Student: A tryptophan in a loop stands out at this site on the target, a YdhG-like domain-containing protein from Alphaproteobacteria.

The target sequence is: MTPPFASAEIATVFDRVPPDAREGLLRLRRLIFEVAAQDPEVGEVTETLKWGQPSYTAAKAGLGTPLRLGCSKRARFALLVHCQSRVIDNFANRYPAWDKFDGTRAVLFDTPEEVEPLRHGWLIRHALTYHRDKTNLKPNRVEPGRFN

The starting design, a 94-residue minibinder, is: SDEFLEKVLKIYSNLSKEQREEFLKMFKKELKELGENPTKEEIKDFVDGMYDYVLMLLYDDEELKEKVAKYLDEIEKLDVSIKDLIEAAEKMEQ

Predicted starting complex, target first:
Amino acid sequence: MTPPFASAEIATVFDRVPPDAREGLLRLRRLIFEVAAQDPEVGEVTETLKWGQPSYTAAKAGLGTPLRLGCSKRARFALLVHCQSRVIDNFANRYPAWDKFDGTRAVLFDTPEEVEPLRHGWLIRHALTYHRDKTNLKPNRVEPGRFN
Amino acid sequence: SDEFLEKVLKIYSNLSKEQREEFLKMFKKELKELGENPTKEEIKDFVDGMYDYVLMLLYDDEELKEKVAKYLDEIEKLDVSIKDLIEAAEKMEQ
């Protein structure tokens, strides 16, 4: 069962969006808590607001990187990540050609049905445990000019 | 640099009165939480959040979102300082 909203203010954010975007965001929220419950190292997820957007982090300090739920300039709703992380890059490498992105900041959705538990659950777990396993980070080798 | 201020004020001018009040209130709240000595990463995170909040305020107006997104995209390329943020808050409050 998905936990209640951490505050009435957070619940209001979900109430302010159109019903199809709200359903999509609620599917992502549910998935965040389901993924966290399945990973014993994540433990509790902290739900707050950052710039009025629901923000989710593993409660264990230093374990993960934040996820946010909101909109993007080109989509009905979005799952946002820290733009300087490699979460989106790693996700796109793992599941190529499935999703729409806003650079390294967000996965973009136009309908709630686009939320896919396995694929987006992988992304969510990756973000929530981002600093746990250094092998999930793709280090740039000391050969930055190889790609020219 | 005054480029940040100019573009934030252009975004602000495109908002309705109610949207401006909400934006300024949130901007000031997030600025207070940012503190006095944010890292460059923390400032970029502030700007990313501001970007997304503006788009949320305009979620039902695709034409205005696209117009405003141009200014938001330009802002993301700037080297923004804490002083830029403080000045923007002061100007919007006028």

How do they meet?

Tutor: Binder helices 2 and 3 surround that tryptophan, target Trp51, while acidic binder residues pair with target Arg16, Arg68 and Arg105. Every structure here is predicted, and every effect comes from a computed rating of the interface rather than a measurement.

Student: Take E30M+D48Q+Y53L. Binder Glu30 lies against target Trp51 and hydrogen-bonds to its backbone, binder Asp48 pairs with target Arg105, and binder Tyr53 covers target Trp51 and Gly52.

Tutor: The design is predicted to be harmless, and the parent stays. Met30 still touches the tryptophan, Gln48 hydrogen-bonds to the arginine, and Leu53 loses steady contact. The binder shifts, bringing its Glu33 and Leu34 onto the tryptophan, which may offset lost packing.

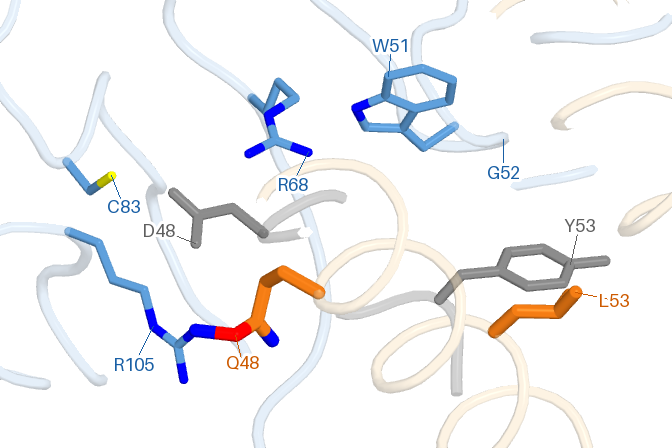
D48Q+Y53L near target Trp51, Gly52 and Arg105, with old side chains gray, new ones orange and target residues blue. Each close-up shows one of several predicted models, with close polar atoms joined by dashes; the text follows the consensus of the predictions, so the two can differ.

Student: What about F46Y+E62T? Binder Phe46 meets target Trp51 through packing and a backbone hydrogen bond, and binder Glu62 grazes target Lys73.

Tutor: Predicted binding is about unchanged, so neither is kept. Tyr46 preserves both interactions, and Thr62 gives up a contact that was probably marginal.

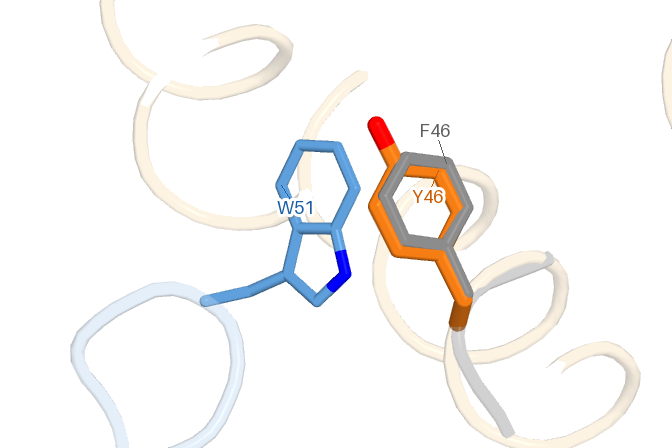
F46Y beside target Trp51, with the old binder laid onto the new pose.

Student: And D45I+E62D? Binder Asp45, in helix 3, only brushes target His82, as binder Glu62 does target Lys73.

Tutor: This is predicted to stabilize the complex and becomes the parent. Ile45 rests against target Pro66 and His82, and Asp62 forms a salt bridge with target Lys73. Binder Asp48 also gains hydrogen bonds to target His82 and the Cys83 backbone. A branched hydrocarbon plausibly suits those two rings better than a carboxylate, though either mutation could contribute.

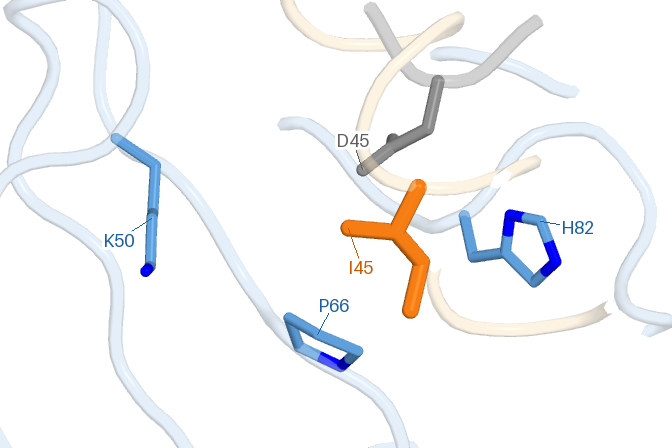
D45I with target Lys50, Pro66 and His82.

Student: In F27Y+K44E, binder Phe27 starts against target Trp51, and binder Lys44 hydrogen-bonds to target Gln84. What happens?

Tutor: The pair is predicted to boost binding greatly, and both carry forward. Tyr27 stays on the tryptophan, while Glu44 hydrogen-bonds to target His82 and still touches Gln84. Binder Glu41 gains hydrogen bonds to target Thr65 and His82, although binder Asp48 loses its bond to that histidine. An acceptor at position 44 may suit this polar patch, but the tyrosine's share is unknown.

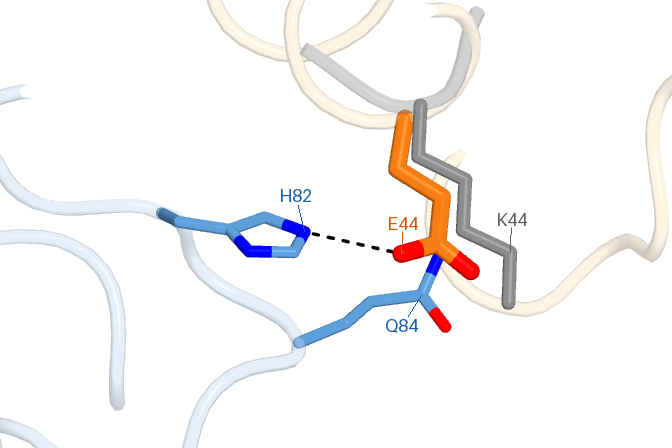
K44E with target His82 and Gln84.

Student: How about V8I+E18S+V80I? Binder Val8 in helix 1, Glu18 in helix 2 and Val80 in a loop all lack steady target contact.

Tutor: The design is superior by the score and becomes the parent. The new residues don't engage the target either, so direct contacts cannot explain it. Elsewhere, binder Asp48 and Asp62 gain bonds to target His82 and Lys73, while binder Glu41 and Asp52 lose bonds to target His82 and Arg105, respectively. The helices may settle differently.

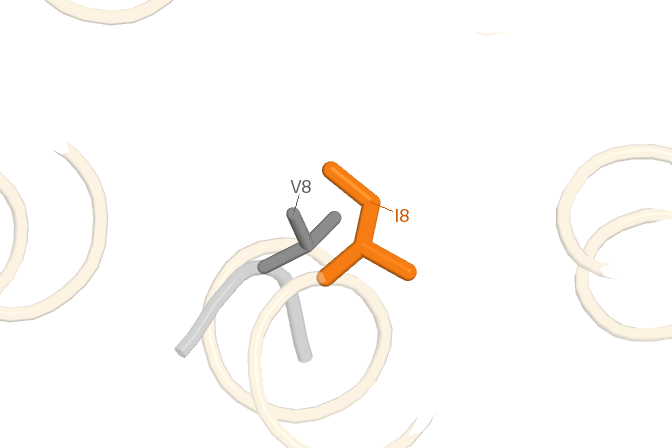
V8I, with no target residue close enough to draw.

Student: Consider E44D+E76K. Binder Glu44 hydrogen-bonds to target His82, while binder Glu76, in helix 4, pairs with target Arg105 and makes a backbone hydrogen bond to target Gln84.

Tutor: These are predicted to destabilize the complex severely. Asp44 touches only the glutamine, and Lys76 lies against target Cys83, near the arginine's positive charge. Shorter reach and charge repulsion are both plausible costs.

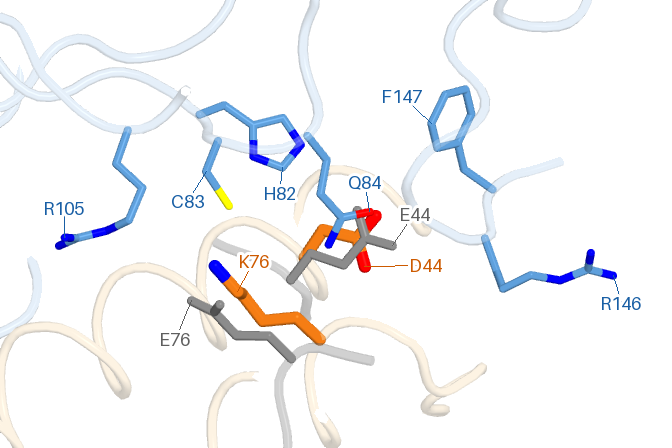
E44D+E76K with target His82, Cys83, Gln84 and Arg105.

Student: What of E33K+D73E? Binder Glu33 and Asp73 form salt bridges with target Lys50 and Arg105, respectively.

Tutor: By the score it ties with the parent, which stays. Both bridges go, but Lys33 hydrogen-bonds to the backbone of target Leu49, and binder Lys29 pairs with target Glu9. Either these compensate or the old bridges matter little.

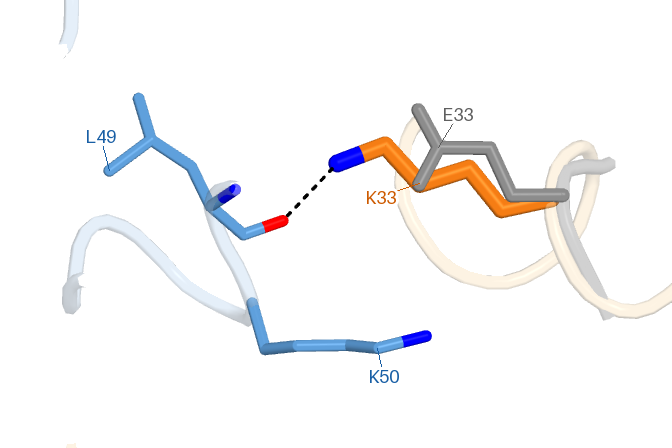
E33K with target Leu49 and Lys50.

Student: And E44Q+Y51E+Y53F? Binder Glu44 and Tyr51 hydrogen-bond to target His82 and Arg105, respectively, and binder Tyr53 leans on target Trp51.

Tutor: The combination is predicted to be harmful. Gln44 bonds to target Gln84 instead of His82, Glu51 forms a salt bridge with the arginine, and Phe53 stays on the tryptophan. Losing the histidine bond or the tyrosine's packing against arginine may outweigh the new charge pair.

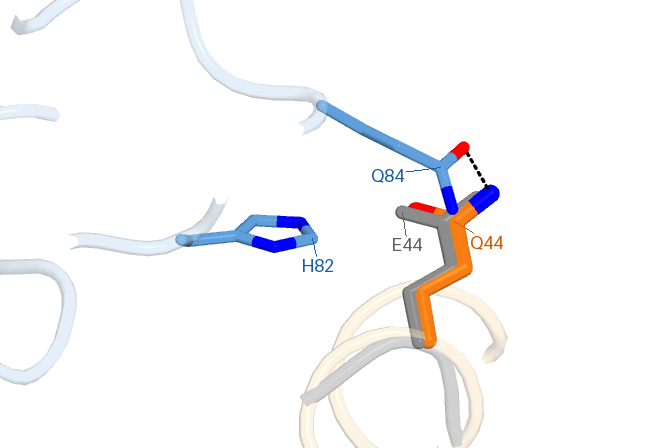
E44Q with target His82 and Gln84.

Student: Next is E41Y+D48N. Binder Glu41 hydrogen-bonds to target Thr65 and His131, and binder Asp48 to target His82 and the Cys83 backbone.

Tutor: It is far inferior by the score. Tyr41 keeps the threonine bond but leaves target His131, and Asn48 bonds to target Arg68 instead. Binder Glu44 also loses target His82, so disruption of this polar network is the likely cause.

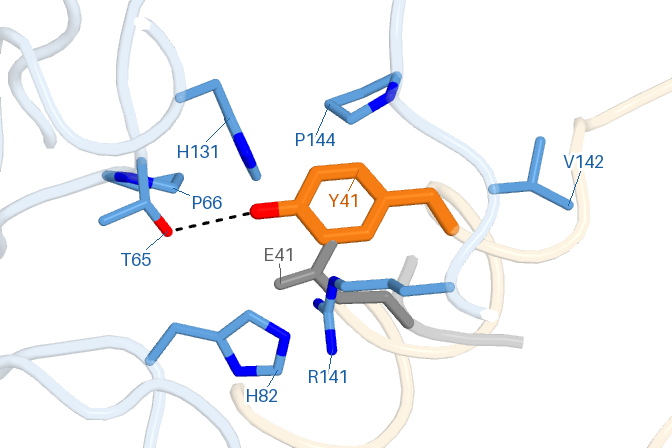
E41Y with target Thr65, His82, His131 and Pro144.

Student: What does G49F+M50L do? In helix 3, binder Gly49 scarcely reaches target Trp51 and Arg68, and binder Met50 sits against the tryptophan.

Tutor: It is predicted to diminish binding sharply. Phe49 contacts target Lys50, Trp51, Gln53 and Arg68, and Leu50 retains the tryptophan, but binder Phe46 loses its backbone hydrogen bond. Despite the added contacts, a ring replacing glycine may wedge the helix away from the loop.

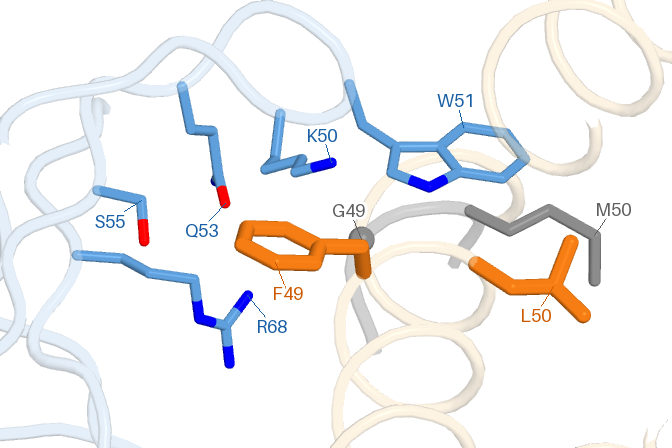
G49F+M50L with target Lys50, Trp51, Gln53 and Arg68.

Student: How does M26E+M56K+I82L fare? Binder Met26 touches target Trp51, while binder Met56 and Ile82 have no steady target partner.

Tutor: These mutations are predicted to be harmless, but aren't kept. Glu26 still meets the tryptophan, probably through its methylene groups. Lys56 just skims that ring, and Leu82 stays off the target.

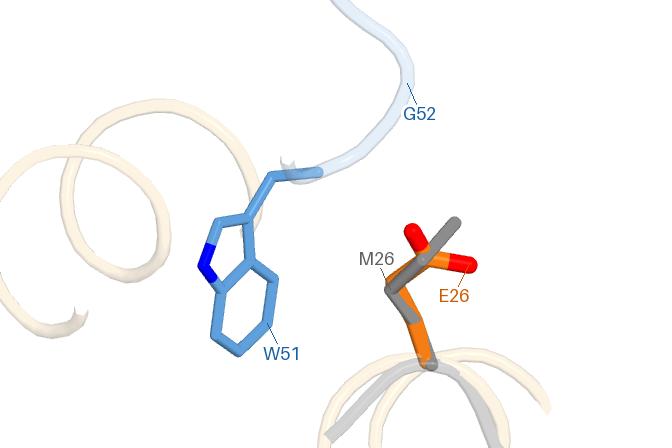
M26E with target Trp51 and Gly52.

Student: And M26E+D73E, with binder Met26 on target Trp51 and binder Asp73 paired with target Arg105?

Tutor: Predicted binding holds level, and the parent remains. Glu26 keeps the packing, while Glu73 hardly reaches the arginine, again suggesting that this bridge is dispensable.

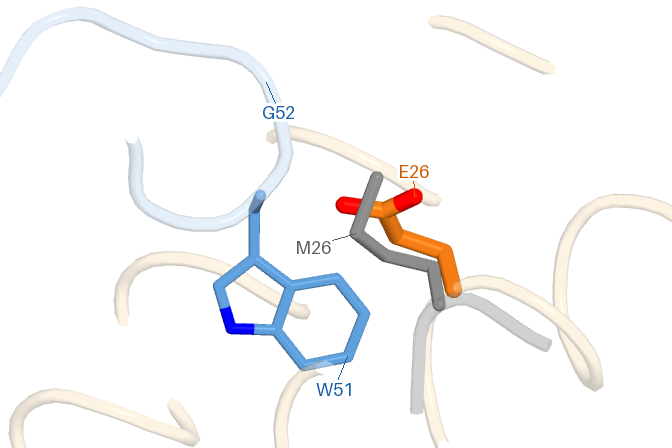
M26E beside target Trp51 and Gly52.

Student: Take G49Y+D52H+E76K. Binder Gly49 grazes target Trp51 and Arg68, and binder Asp52 and Glu76 pair with target Arg68 and Arg105, respectively.

Tutor: This is predicted to be very harmful. The binder's placement is too uncertain to describe contacts. Crowding at position 49 and removing two acids that face arginines are reasonable guesses.

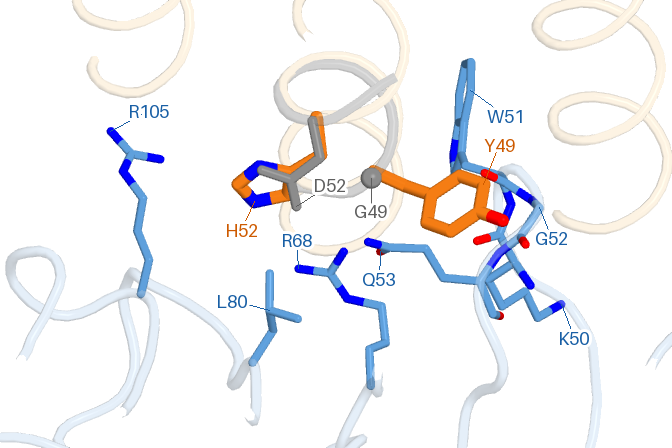
G49Y+D52H laid onto the parent's pose, near target Trp51, Arg68 and Arg105.

Student: What about D62L+D73N? These helix 4 aspartates pair with target Lys73 and Arg105, respectively.

Tutor: The design scores about even with the parent, which stays. Leu62 only brushes the lysine, and Asn73 has no steady contact, so neither bridge appears essential.

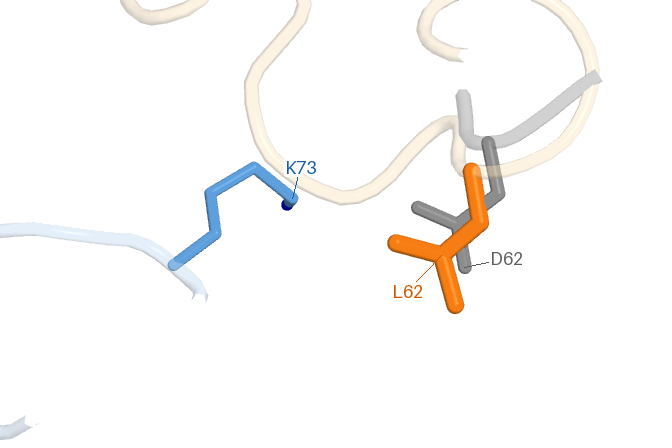
D62L with target Lys73.

Student: In F23V+D48M+M50W, binder Phe23 and Met50 start against target Trp51, and binder Asp48 bonds to target His82 and Cys83. What follows?

Tutor: The set is predicted to destabilize the complex greatly. Val23 loses the tryptophan, Trp50 keeps it, and Met48 touches the cysteine without either hydrogen bond. Binder Glu76 also loses its salt bridge. Both missing polar bonds and a reshaped tryptophan pocket could contribute.

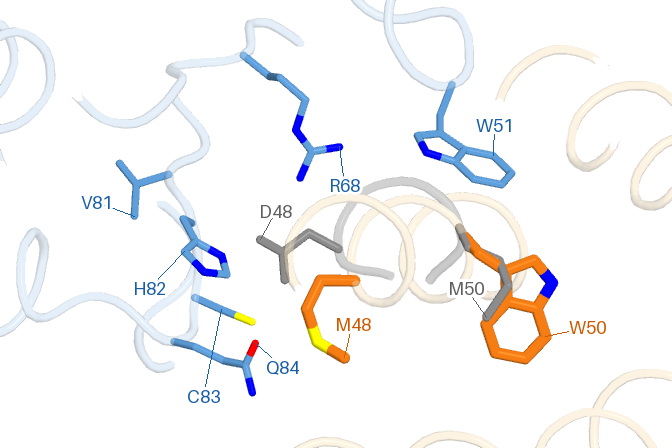
D48M+M50W with target Trp51, His82 and Cys83.

Student: And M26W+E44G+D52Y? Binder Met26 touches target Trp51, binder Glu44 bonds to target His82, and binder Asp52 pairs with target Arg68.

Tutor: By the score, this is far inferior. The binder shifts, with Trp26 on target Trp51 and Gly52, Tyr52 on target Leu80 and Arg105, and Gly44 out of contact. The new packing probably cannot replace the acids' interactions, and glycine may also weaken helix 3.

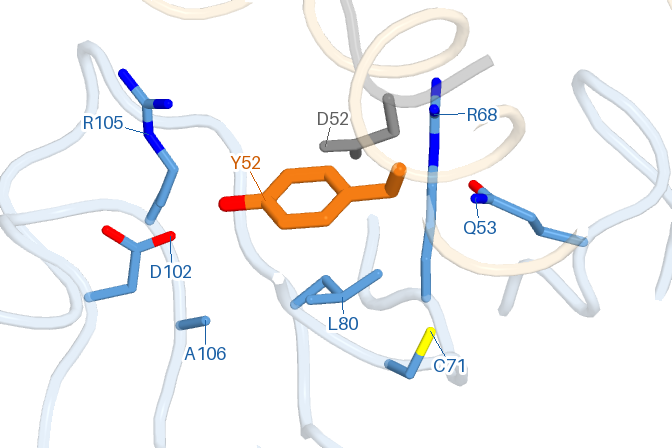
D52Y with target Arg68, Leu80 and Arg105.

Student: How about M26L+Y27F+Y51L? Binder Met26 and Tyr27 flank target Trp51, and binder Tyr51 lies along target Arg105 and hydrogen-bonds to it.

Tutor: Together they are predicted to diminish binding. Leu26 and Phe27 still meet the tryptophan, but Leu51 loses the arginine. That loss is a plausible cause, though the missing hydroxyl at position 27 may matter too.

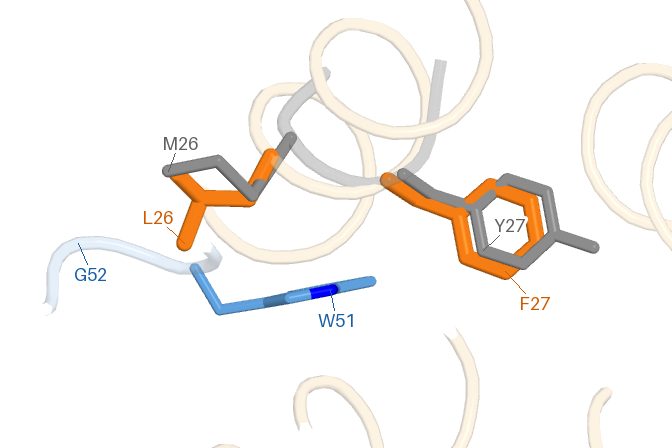
M26L+Y27F with target Trp51 and Gly52.

Student: What happens with I45D+D52S? Binder Ile45 rests on target Pro66 and His82, and binder Asp52 pairs with target Arg68.

Tutor: These are predicted to be strongly harmful. Asp45 merely grazes the arginine, and Ser52 skims target Gln53, Cys71 and Leu80. The binder shifts, losing bonds to target Lys50 and His131. Removing a nonpolar contact and a salt bridge together probably unseats helix 3.

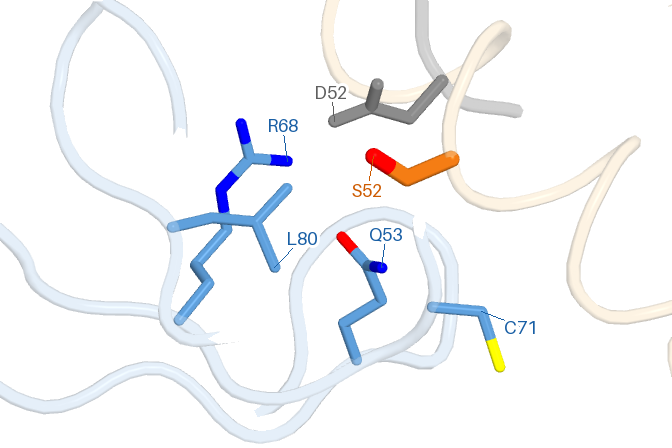
D52S with target Gln53, Arg68, Cys71 and Leu80.

Student: Which design is best overall?

Tutor: The one carrying V8I+E18S+F27Y+K44E+D45I+E62D+V80I. It is far superior to the start by the score, and its interface is predicted with confidence.

Its sequence is: SDEFLEKILKIYSNLSKSQREEFLKMYKKELKELGENPTKEEIEIFVDGMYDYVLMLLYDDDELKEKVAKYLDEIEKLDISIKDLIEAAEKMEQ

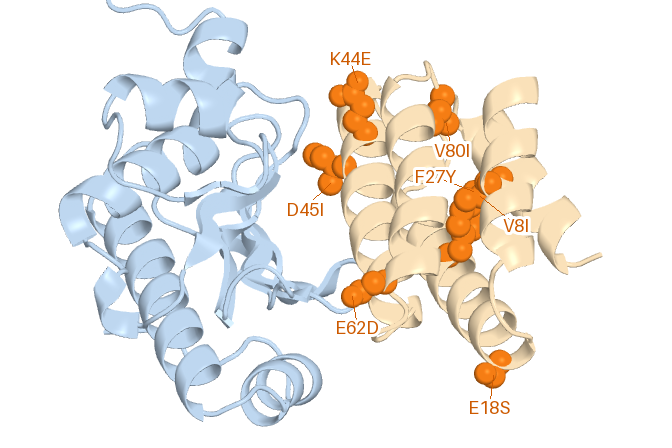
The whole final complex, with the target pale blue, the binder pale orange and side chains that differ from the start as orange spheres.

Student: So what does this target want from a binder?

Tutor: The predictions favor a largely aromatic and nonpolar pocket for target Trp51, built from binder Phe23, Met26, Tyr27, Phe46, Met50 and Tyr53, although position 26 also accepts glutamate. Around target His82, they favor binder Ile45 for packing, with binder Glu41, Glu44 and Asp48 as hydrogen-bond acceptors. They also favor binder Asp52 facing target Arg68, and binder Tyr51 and Glu76 facing target Arg105. The salt bridges from binder positions 33, 62 and 73 look optional.

On the binder, the predictions disfavor large rings at 49, lysine at 76, and replacing the helix 3 acids once their network has formed. Those mutations all come in combinations, so each individual preference remains an inference.